User: Which surface does the binder cover on this target, a nitrogen fixation protein from Pseudomonadota? The binder is an 87-residue minibinder.

Target: MKIGVSSQNFRTITGHAGKARRFFVYAVEGDNNFAEIDRIDLPKTESMHEANPYAPHPLDALDVLITGGCGDGFVGKMARRGVQVVRTGMTDPLEAVAYFVRGEALPPPGAEADDHDHDHHHDEGGCGCSHRA

Starting binder: SIARRLARILERLIEFIEKAALGRNRPPEATERMLREVAEELRRLGFREFYERLLRALREGGNYNAVIRKQIKEIRRRLREELAREQ

Predicted starting complex, target first:
């Protein structure tokens, strides 16, 4: 099983997976045993955003793709290629892969931040202020 | 046609993966019912191996997401073969 992680800096999990060009690739050898085996660095014109939905793509080799975020259209493009997309607010690629391999739910992107800002600043009237969209 | 039936199965499996829960959690009841229907259609089409793998994963609480991801890739390939045969 191969797990990709979108990472524009090759250090942390990043979002915008549809336009992303850089991915860690981990091989899972079984019971919580995994290792980085490759990195994908796509040409600018070969992101999934640019890809022909019916043509082969380097990301087709993955079974799972972990990302900091993407649109639903990207999720659908990957699903048609047999690749399950996992969105997460986690920033450490190794931690995220470990969670997935153990079958644990990964913290979703933005949900914790939204809950935190929403709940902890509730008296502000949700800061219906401009600091939140 | 076999190709039309495979295309419908493929779209249902794709929809499942788009909405798939993380990890090894048991699928919601309605989703499990849909997957069982897909398995029966695969059996009727003569794809017994796919039928048995999917039902085993659902029954035993195994990694059915991994089974389905693999089936999507295989069914895509077989669908192309069926379409080429029907030219």
């Amino acid at each position: 099983m191969k797990i990709g992680v979108s990472s524009q800096n090759f250090r942390t999990i990043t979002g915008h997976a549809g336009k992303a060009r850089r991915f860690f690739v981990y091989a899972v050898e079984g019971d919580n045993n995994f290792a980085e085996i490759d990195r994908i660095d796509l040409p600018k014109t070969e992101s999934m955003h640019e890809a022909n939905p019916y043509a082969p793509h380097p990301l087709d080799a993955l079974d799972v793709l972990i990302t900091g975020g993407c649109g639903d259209g990207f999720v659908g493009k990957m699903a048609r290629r047999g690749v399950q997309v996992v969105r997460t607010g986690m920033t450490d690629p190794l931690e995220a892969v470990a969670y997935f391999v153990r079958g644990e739910a990964l913290p979703p992107p933005g949900a914790e931040a939204d809950d935190h800002d929403h709940d902890h600043h509730h008296d502000e009237g949700g800061c219906g202020c401009s600091h939140r969209a | 046609s076999i190709a039309r039936r495979l295309a419908r199965i493929l779209e249902r499996l794709i929809e499942f993966i788009e909405k798939a829960a993380l990890g090894r959690n048991r699928p919601p009841e309605a989703t499990e019912r849909m997957l069982r229907e897909v398995a029966e259609e695969l059996r009727r089409l003569g794809f017994r191996e796919f039928y048995e793998r999917l039902l085993r994963a659902l029954r035993e609480g195994g990694n059915y997401n991994a089974v389905i991801r693999k089936q999507i890739k295989e069914i895509r390939r077989r669908l192309r073969e069926e379409l080429a045969r029907e030219q």

Reply: It covers the target helix around Ala79 and Arg80, the following Gly82 and Gln84, and loops near Asp63 and Ala105, using its first and fourth helices and a loop. All structures and binding outcomes here are computed, not measured. Each trial mutates the best binder so far, called the reference.

User: Should histidine in place of Arg69 go into affinity maturation?

Reply: No; predicted binding falls sharply. Arg69, on the fourth helix, hydrogen-bonds to the target's Asp63 backbone and Gln84, and lies against its Gly82. The variant has no reliable docked position, perhaps because histidine is too short to bridge them.

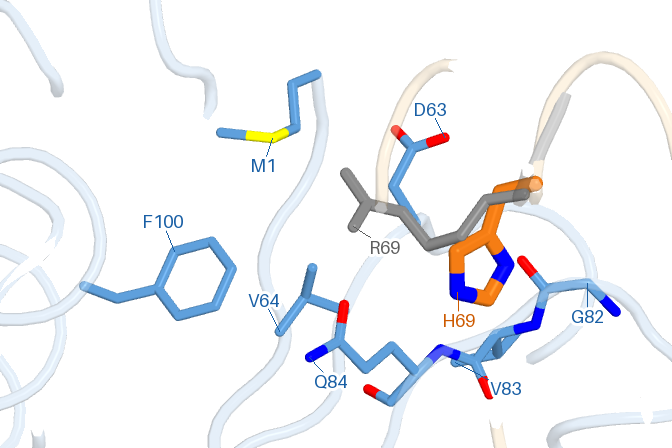
Histidine in place of Arg69 near target Asp63 and Gln84, with the old side chain gray, the new orange and target residues blue. Throughout, dashed lines are the polar contacts of just the one model drawn; only those that persist from model to model count as bonds in the text.

User: Is glutamate in place of Arg76 favourable?

Reply: No, it is predicted to be very unfavourable. Arg76, on the same helix, only grazes target Pro53, Arg80 and Arg81. An acid might seem suited to those arginines, yet no dependable pose emerges, and the contacts don't explain why.

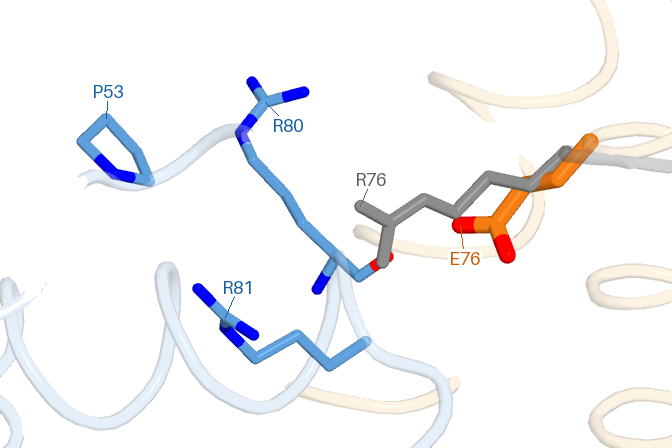
Glutamate in place of Arg76, near target Pro53, Arg80 and Arg81.

User: Is tyrosine in place of Lys73 likely to hurt?

Reply: Yes, badly, the predictions say. Lys73 hydrogen-bonds to the backbone of target Asp60 and Leu62. Tyrosine leaves the docking uncertain, plausibly because a ring cannot replace an amine among backbone oxygens.

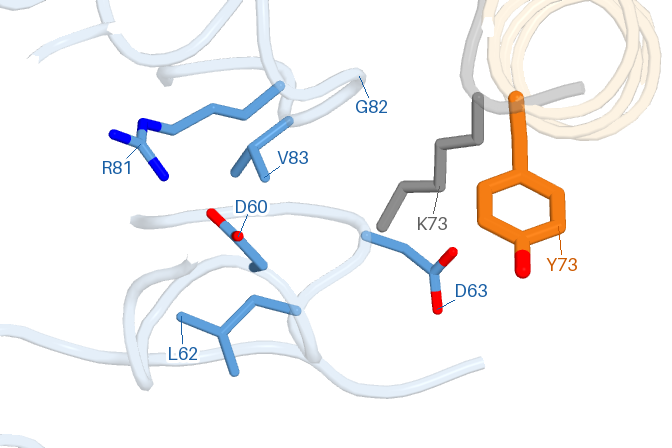
Tyrosine in place of Lys73, near target Asp60 and Leu62.

User: Would leucine in place of Ile72 bind better or worse?

Reply: Much worse, as modelled. Ile72 rests against target Gly82, and leucine yields no trustworthy complex. Glycine lets neighbours approach the backbone closely, so side-chain shape may matter here.

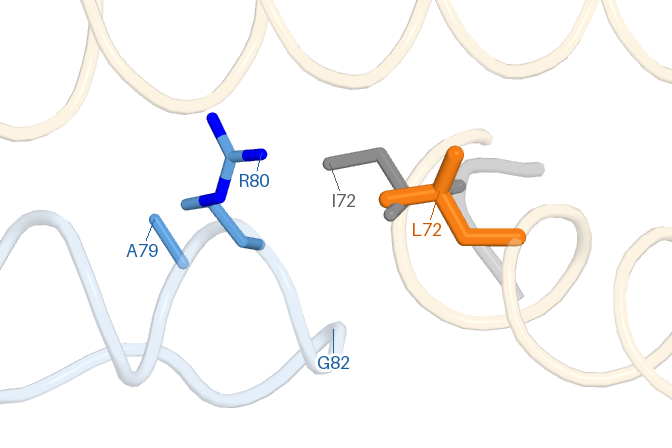
Leucine in place of Ile72, near target Gly82.

User: Do glutamine in place of Ala20, asparagine in place of Arg24 and valine in place of Arg69 together hurt binding?

Reply: Yes, predicted binding drops. Both loop positions lose their faint target contacts. Valine keeps Arg69's packing but neither hydrogen bond, although binder Lys73 gains a salt bridge to target Asp63. No single mutation can be blamed.

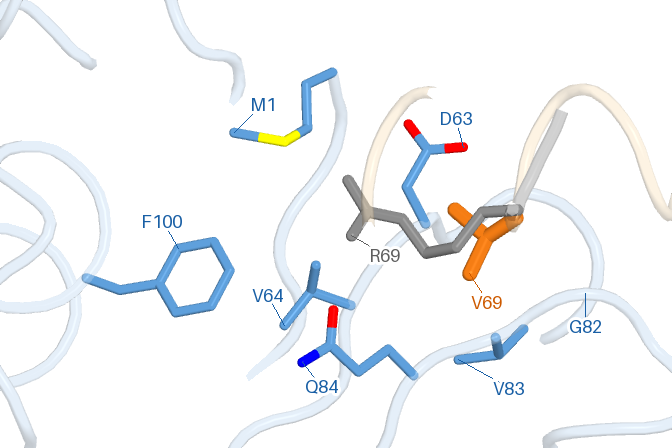
Valine in place of Arg69, near target Asp63, Gly82 and Gln84.

User: Does tyrosine in place of Arg69 at least match the reference?

Reply: No, it is predicted to fall short. The ring lies against target Ala79 and Gly82 through Gln84, but both hydrogen bonds vanish. The binder shifts, and its Ile14, Ile17 and Leu22 each lose a contact. Packing apparently cannot replace those bonds.

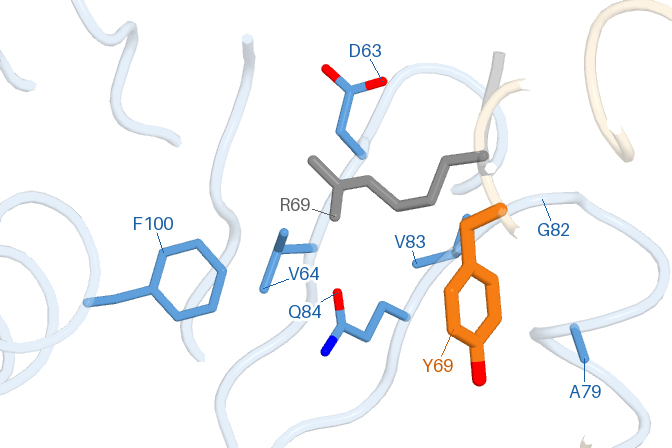
Tyrosine in place of Arg69, near target Ala79, Gly82 and Gln84.

User: Should lysine in place of Arg69 go forward?

Reply: No; computed binding suffers greatly, with no convincing pose. Lysine keeps the charge, so arginine's longer reach and branched hydrogen-bonding tip probably matter.

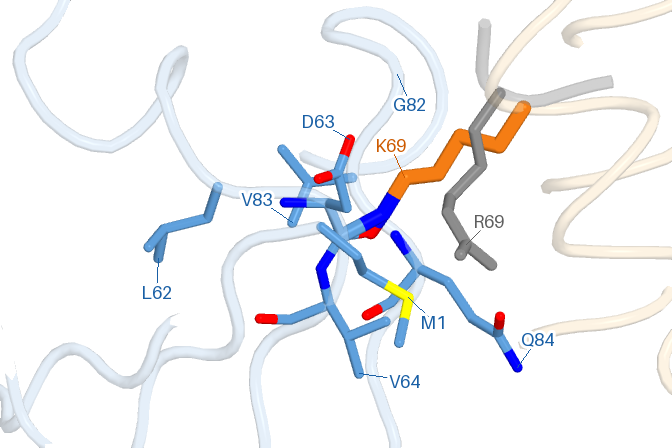
Lysine in place of Arg69, near target Asp63 and Gln84.

User: Are tyrosine in place of Glu11, glutamine in place of Gly23 and threonine in place of Arg69 favourable together?

Reply: No, the forecast is very unfavourable, and no clear pose forms. The set removes Glu11's salt bridge to target Arg80 and Arg69's hydrogen bonds, and enlarges a loop residue beside target Gly103. Their effects cannot be separated.

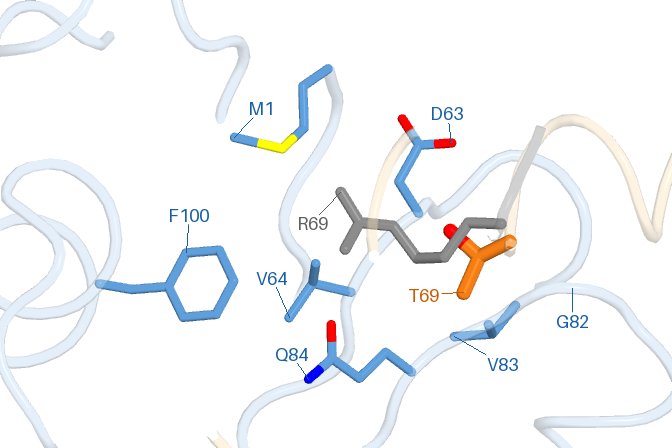
Threonine in place of Arg69, near target Asp63 and Gln84.

User: Are leucine in place of Ala20, phenylalanine in place of Leu22 and histidine in place of Asn65 likely to hurt?

Reply: Yes, a large loss is predicted. Leu22 nestles against target Val86 and Ala105, while the other two brush target Gln84. The variant docks unreliably, possibly because three larger side chains crowd the interface.

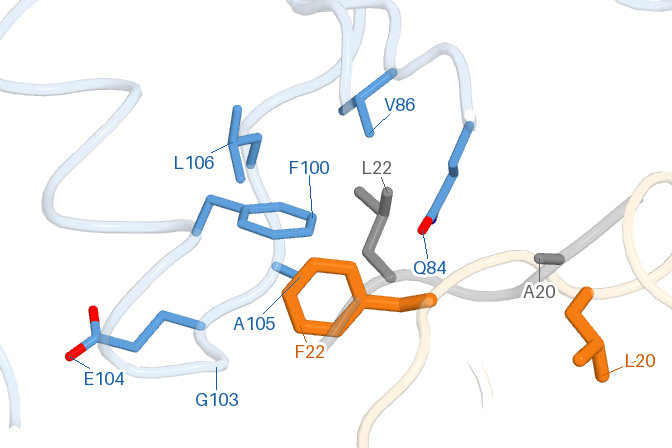
Phenylalanine in place of Leu22 and leucine in place of Ala20, near target Gln84, Val86 and Ala105.

User: Would histidine in place of Leu10 bind better or worse?

Reply: Much better, by prediction, and it becomes the reference. Leu10, on the first helix, has no lasting target contact; histidine just reaches target Arg80. Binder Leu22 also gains packing against target Phe100 and Glu104. Such modest changes don't fully explain the gain.

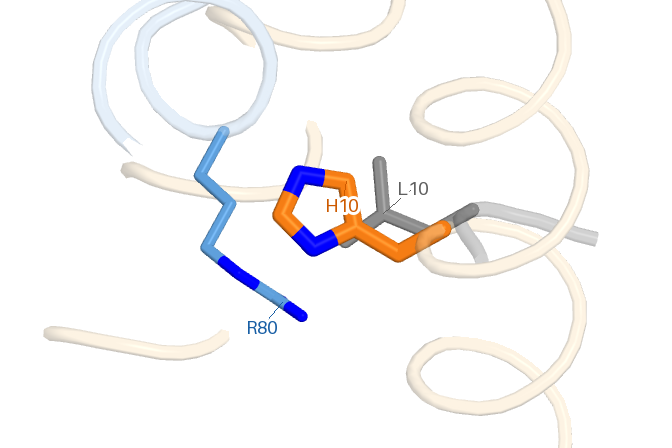
Histidine in place of Leu10, near target Arg80.

User: Do glutamate in place of His10, valine in place of Glu18 and tryptophan in place of Arg76 hurt?

Reply: Yes, predicted binding plunges. Glutamate forms a salt bridge with target Arg80, but binder Glu11 loses its own. Valine trades target Gly76 for Asp72, and tryptophan drops the hydrogen bond Arg76 now makes to target Pro53's backbone. The binder moves, pulling its Ile14 and Ile17 off target Ala79.

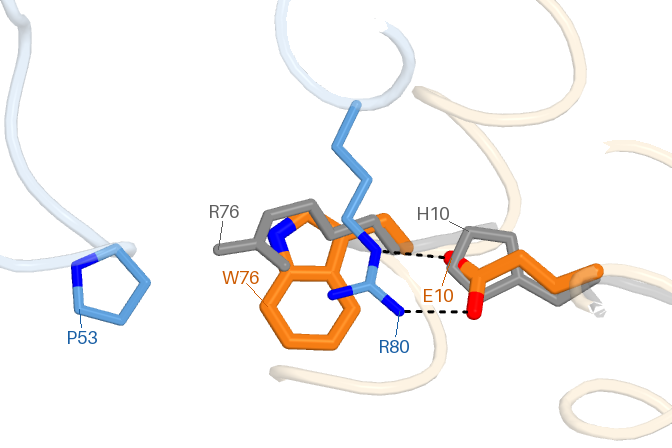
Tryptophan in place of Arg76 and glutamate in place of His10, near target Pro53 and Arg80.

User: Do valine in place of Ile14, alanine in place of Glu18 and aspartate in place of Ala21 at least match the reference?

Reply: Yes, they are predicted to surpass it, and all three carry forward. Valine keeps the packing on target Ala79 and Arg80, alanine only skims the target helix, and position 21 keeps its backbone hydrogen bond to target Gln84. Binder His10 and Arg76 gain hydrogen bonds to the backbone of target Arg80 and Ala55, respectively. Smaller side chains may let the helices settle closer, though no mutation is isolated.

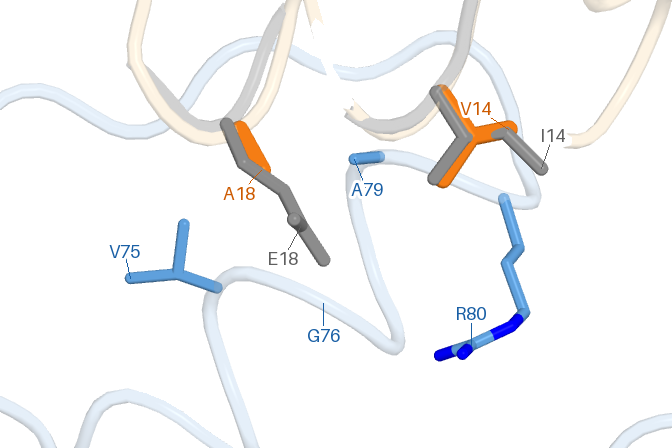
Valine in place of Ile14 and alanine in place of Glu18, near target Val75, Ala79 and Arg80.

User: Should lysine in place of Ile17, tyrosine in place of Ala18 and leucine in place of Ala20 go forward?

Reply: No; they seem to undermine predicted binding severely. Lysine keeps target Ala79 but loses Gln84, tyrosine presses on target Val75 and Gly76, and leucine makes no stable contact. The pose shifts, costing binder Asp21 its hydrogen bond. Added bulk may be responsible.

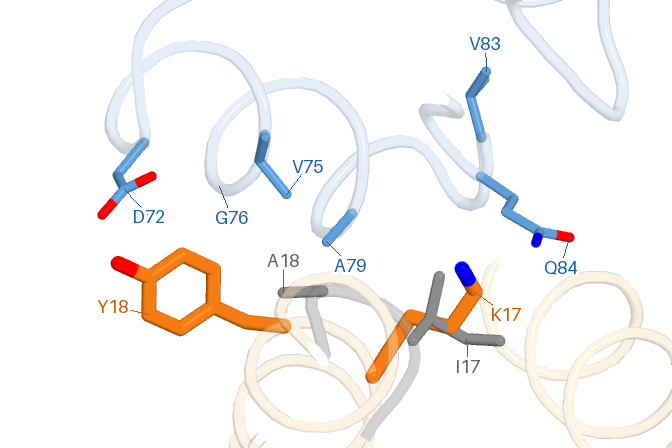
Lysine in place of Ile17 and tyrosine in place of Ala18, near target Val75, Ala79 and Gln84.

User: Is histidine in place of Arg76 favourable?

Reply: No, it is modelled as unfavourable. Histidine avoids the like-charge pairing with target Arg81 and keeps the bond to target Pro53, but loses that to Ala55. Arginine's reach seems to outweigh the repulsion.

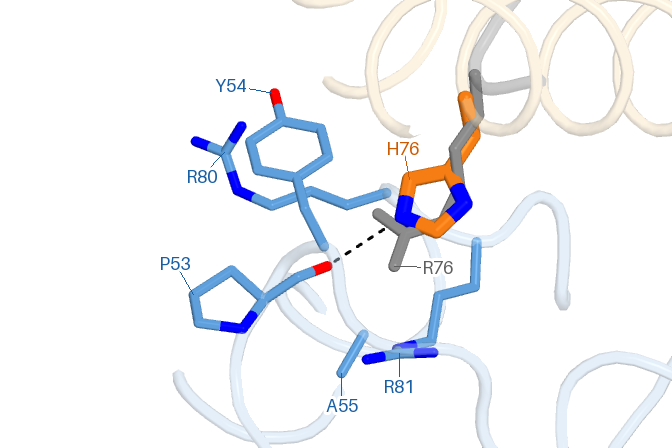
Histidine in place of Arg76, near target Pro53, Ala55 and Arg81.

User: Is glutamine in place of Arg69 likely to hurt?

Reply: Yes, the expected loss is large. Glutamine still bonds to target Asp63's backbone and touches Gly82, but lets go of target Gln84. This suggests that holding both partners matters.

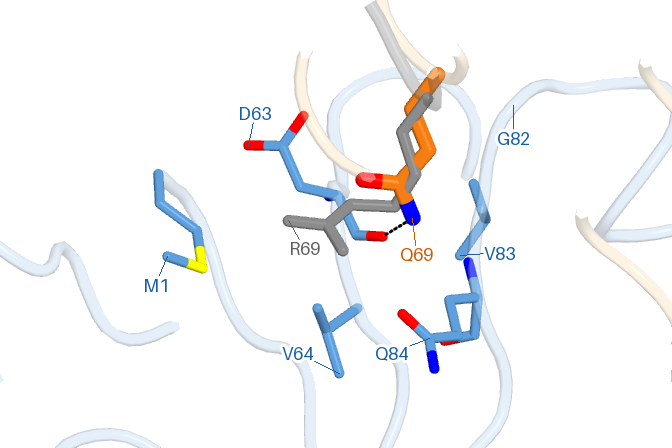
Glutamine in place of Arg69, near target Asp63, Gly82 and Gln84.

User: Would asparagine in place of Glu11, serine in place of Arg24 and glutamate in place of Lys73 bind better or worse?

Reply: Far worse in the predictions, with no settled pose. Glu11 now only grazes target Arg80, and Arg24 leans on target Gly103. Lys73 bonds to the backbone of target Asp60, Leu62 and Arg81, whose oxygens could repel glutamate, making it a suspect but not a proven cause.

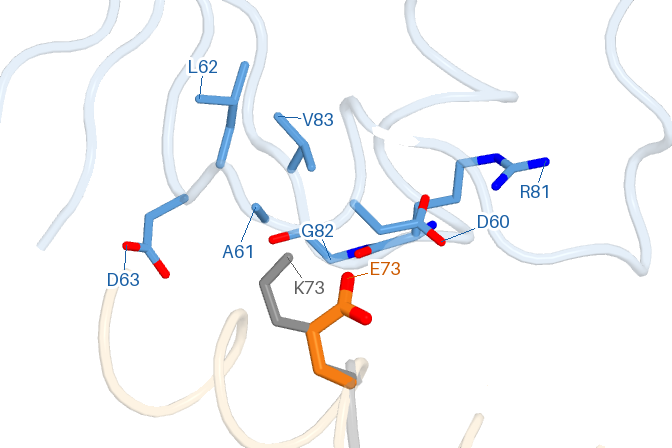
Glutamate in place of Lys73, near target Asp60, Leu62 and Arg81.

User: Does aspartate in place of Glu11 hurt?

Reply: No, predicted binding is essentially unchanged, so the reference keeps Glu11. Aspartate turns a glancing contact with target Arg80 into a salt bridge, which apparently adds little.

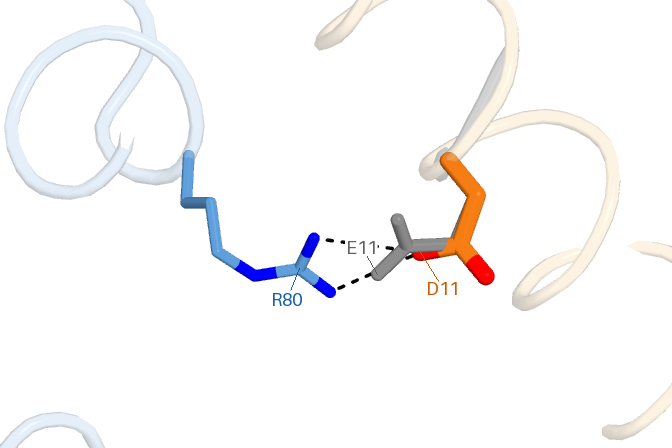
Aspartate in place of Glu11, near target Arg80.

User: Do glutamate in place of His10, phenylalanine in place of Lys73 and glutamine in place of Arg76 at least match the reference?

Reply: No, they are computed to fall far short, without a credible pose. All three replaced residues hydrogen-bond to target backbone, so the losses may compound.

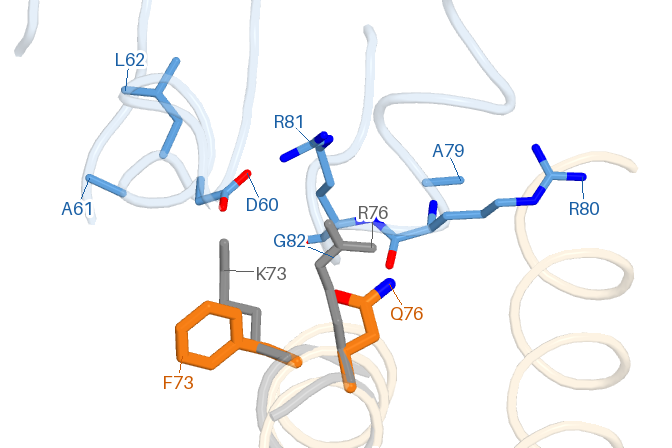
Phenylalanine in place of Lys73 and glutamine in place of Arg76, near target Asp60, Leu62 and Arg81.

User: Should tyrosine in place of the binder's Arg80 go forward?

Reply: No; predicted binding declines. Arginine hardly meets target Tyr54, whereas tyrosine packs against it and bonds to its backbone. However, the binder shifts, and its Ile17 and Asp21 lose target Gln84 while its Leu22 leaves target Phe100. The local gain seems to cost more elsewhere.

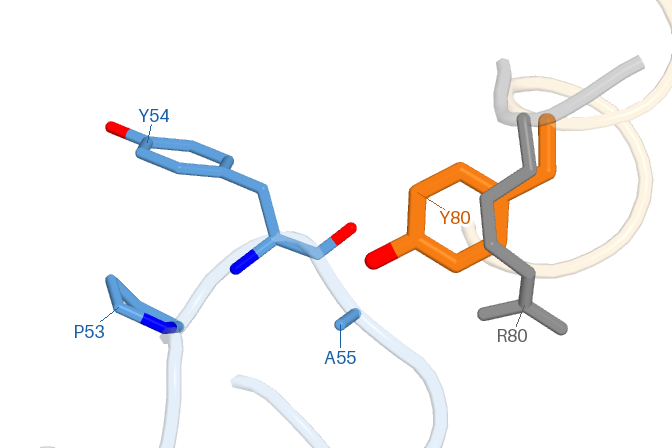
Tyrosine in place of binder Arg80, near target Tyr54.

User: Which design is best overall?

Reply: The one carrying His10, Val14, Ala18 and Asp21. It has a confidently modelled interface and is predicted to bind far better than the start.

Final binder: SIARRLARIHERLVEFIAKADLGRNRPPEATERMLREVAEELRRLGFREFYERLLRALREGGNYNAVIRKQIKEIRRRLREELAREQ

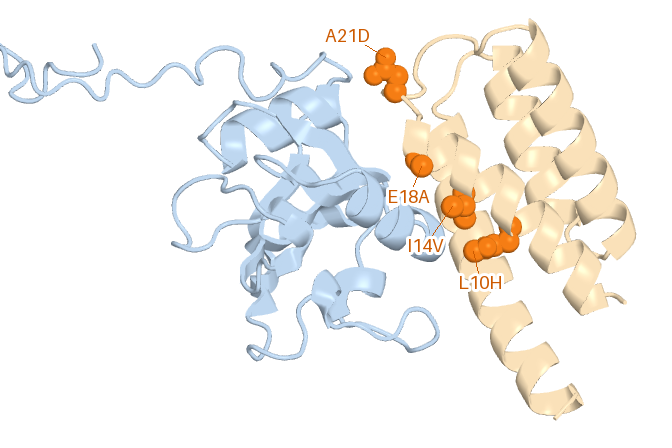
The final complex, with the target pale blue, the binder pale orange and side chains differing from the start as orange spheres.

User: What does this target want from a binder?

Reply: The predictions favor long, basic side chains that hydrogen-bond to its backbone: binder Arg69 bridging target Asp63 and Gln84, Lys73 reaching target Asp60, Leu62 and Arg81, and Arg76 reaching target Pro53 and Ala55. They also favor binder Ile72 against target Gly82 and His10 beside target Arg80.

Compact nonpolar residues at binder positions 14, 17 and 18 appear to suit the surface around target Ala79, while the binder's loop holds target Gln84 through Asp21's backbone and target Phe100 through Leu22, though these positions change only in combinations.

The predictions argue against replacing Arg69, Ile72, Lys73 or Arg76, even with a close relative at 69 or 72, and against bulky additions that gain one contact while displacing the binder.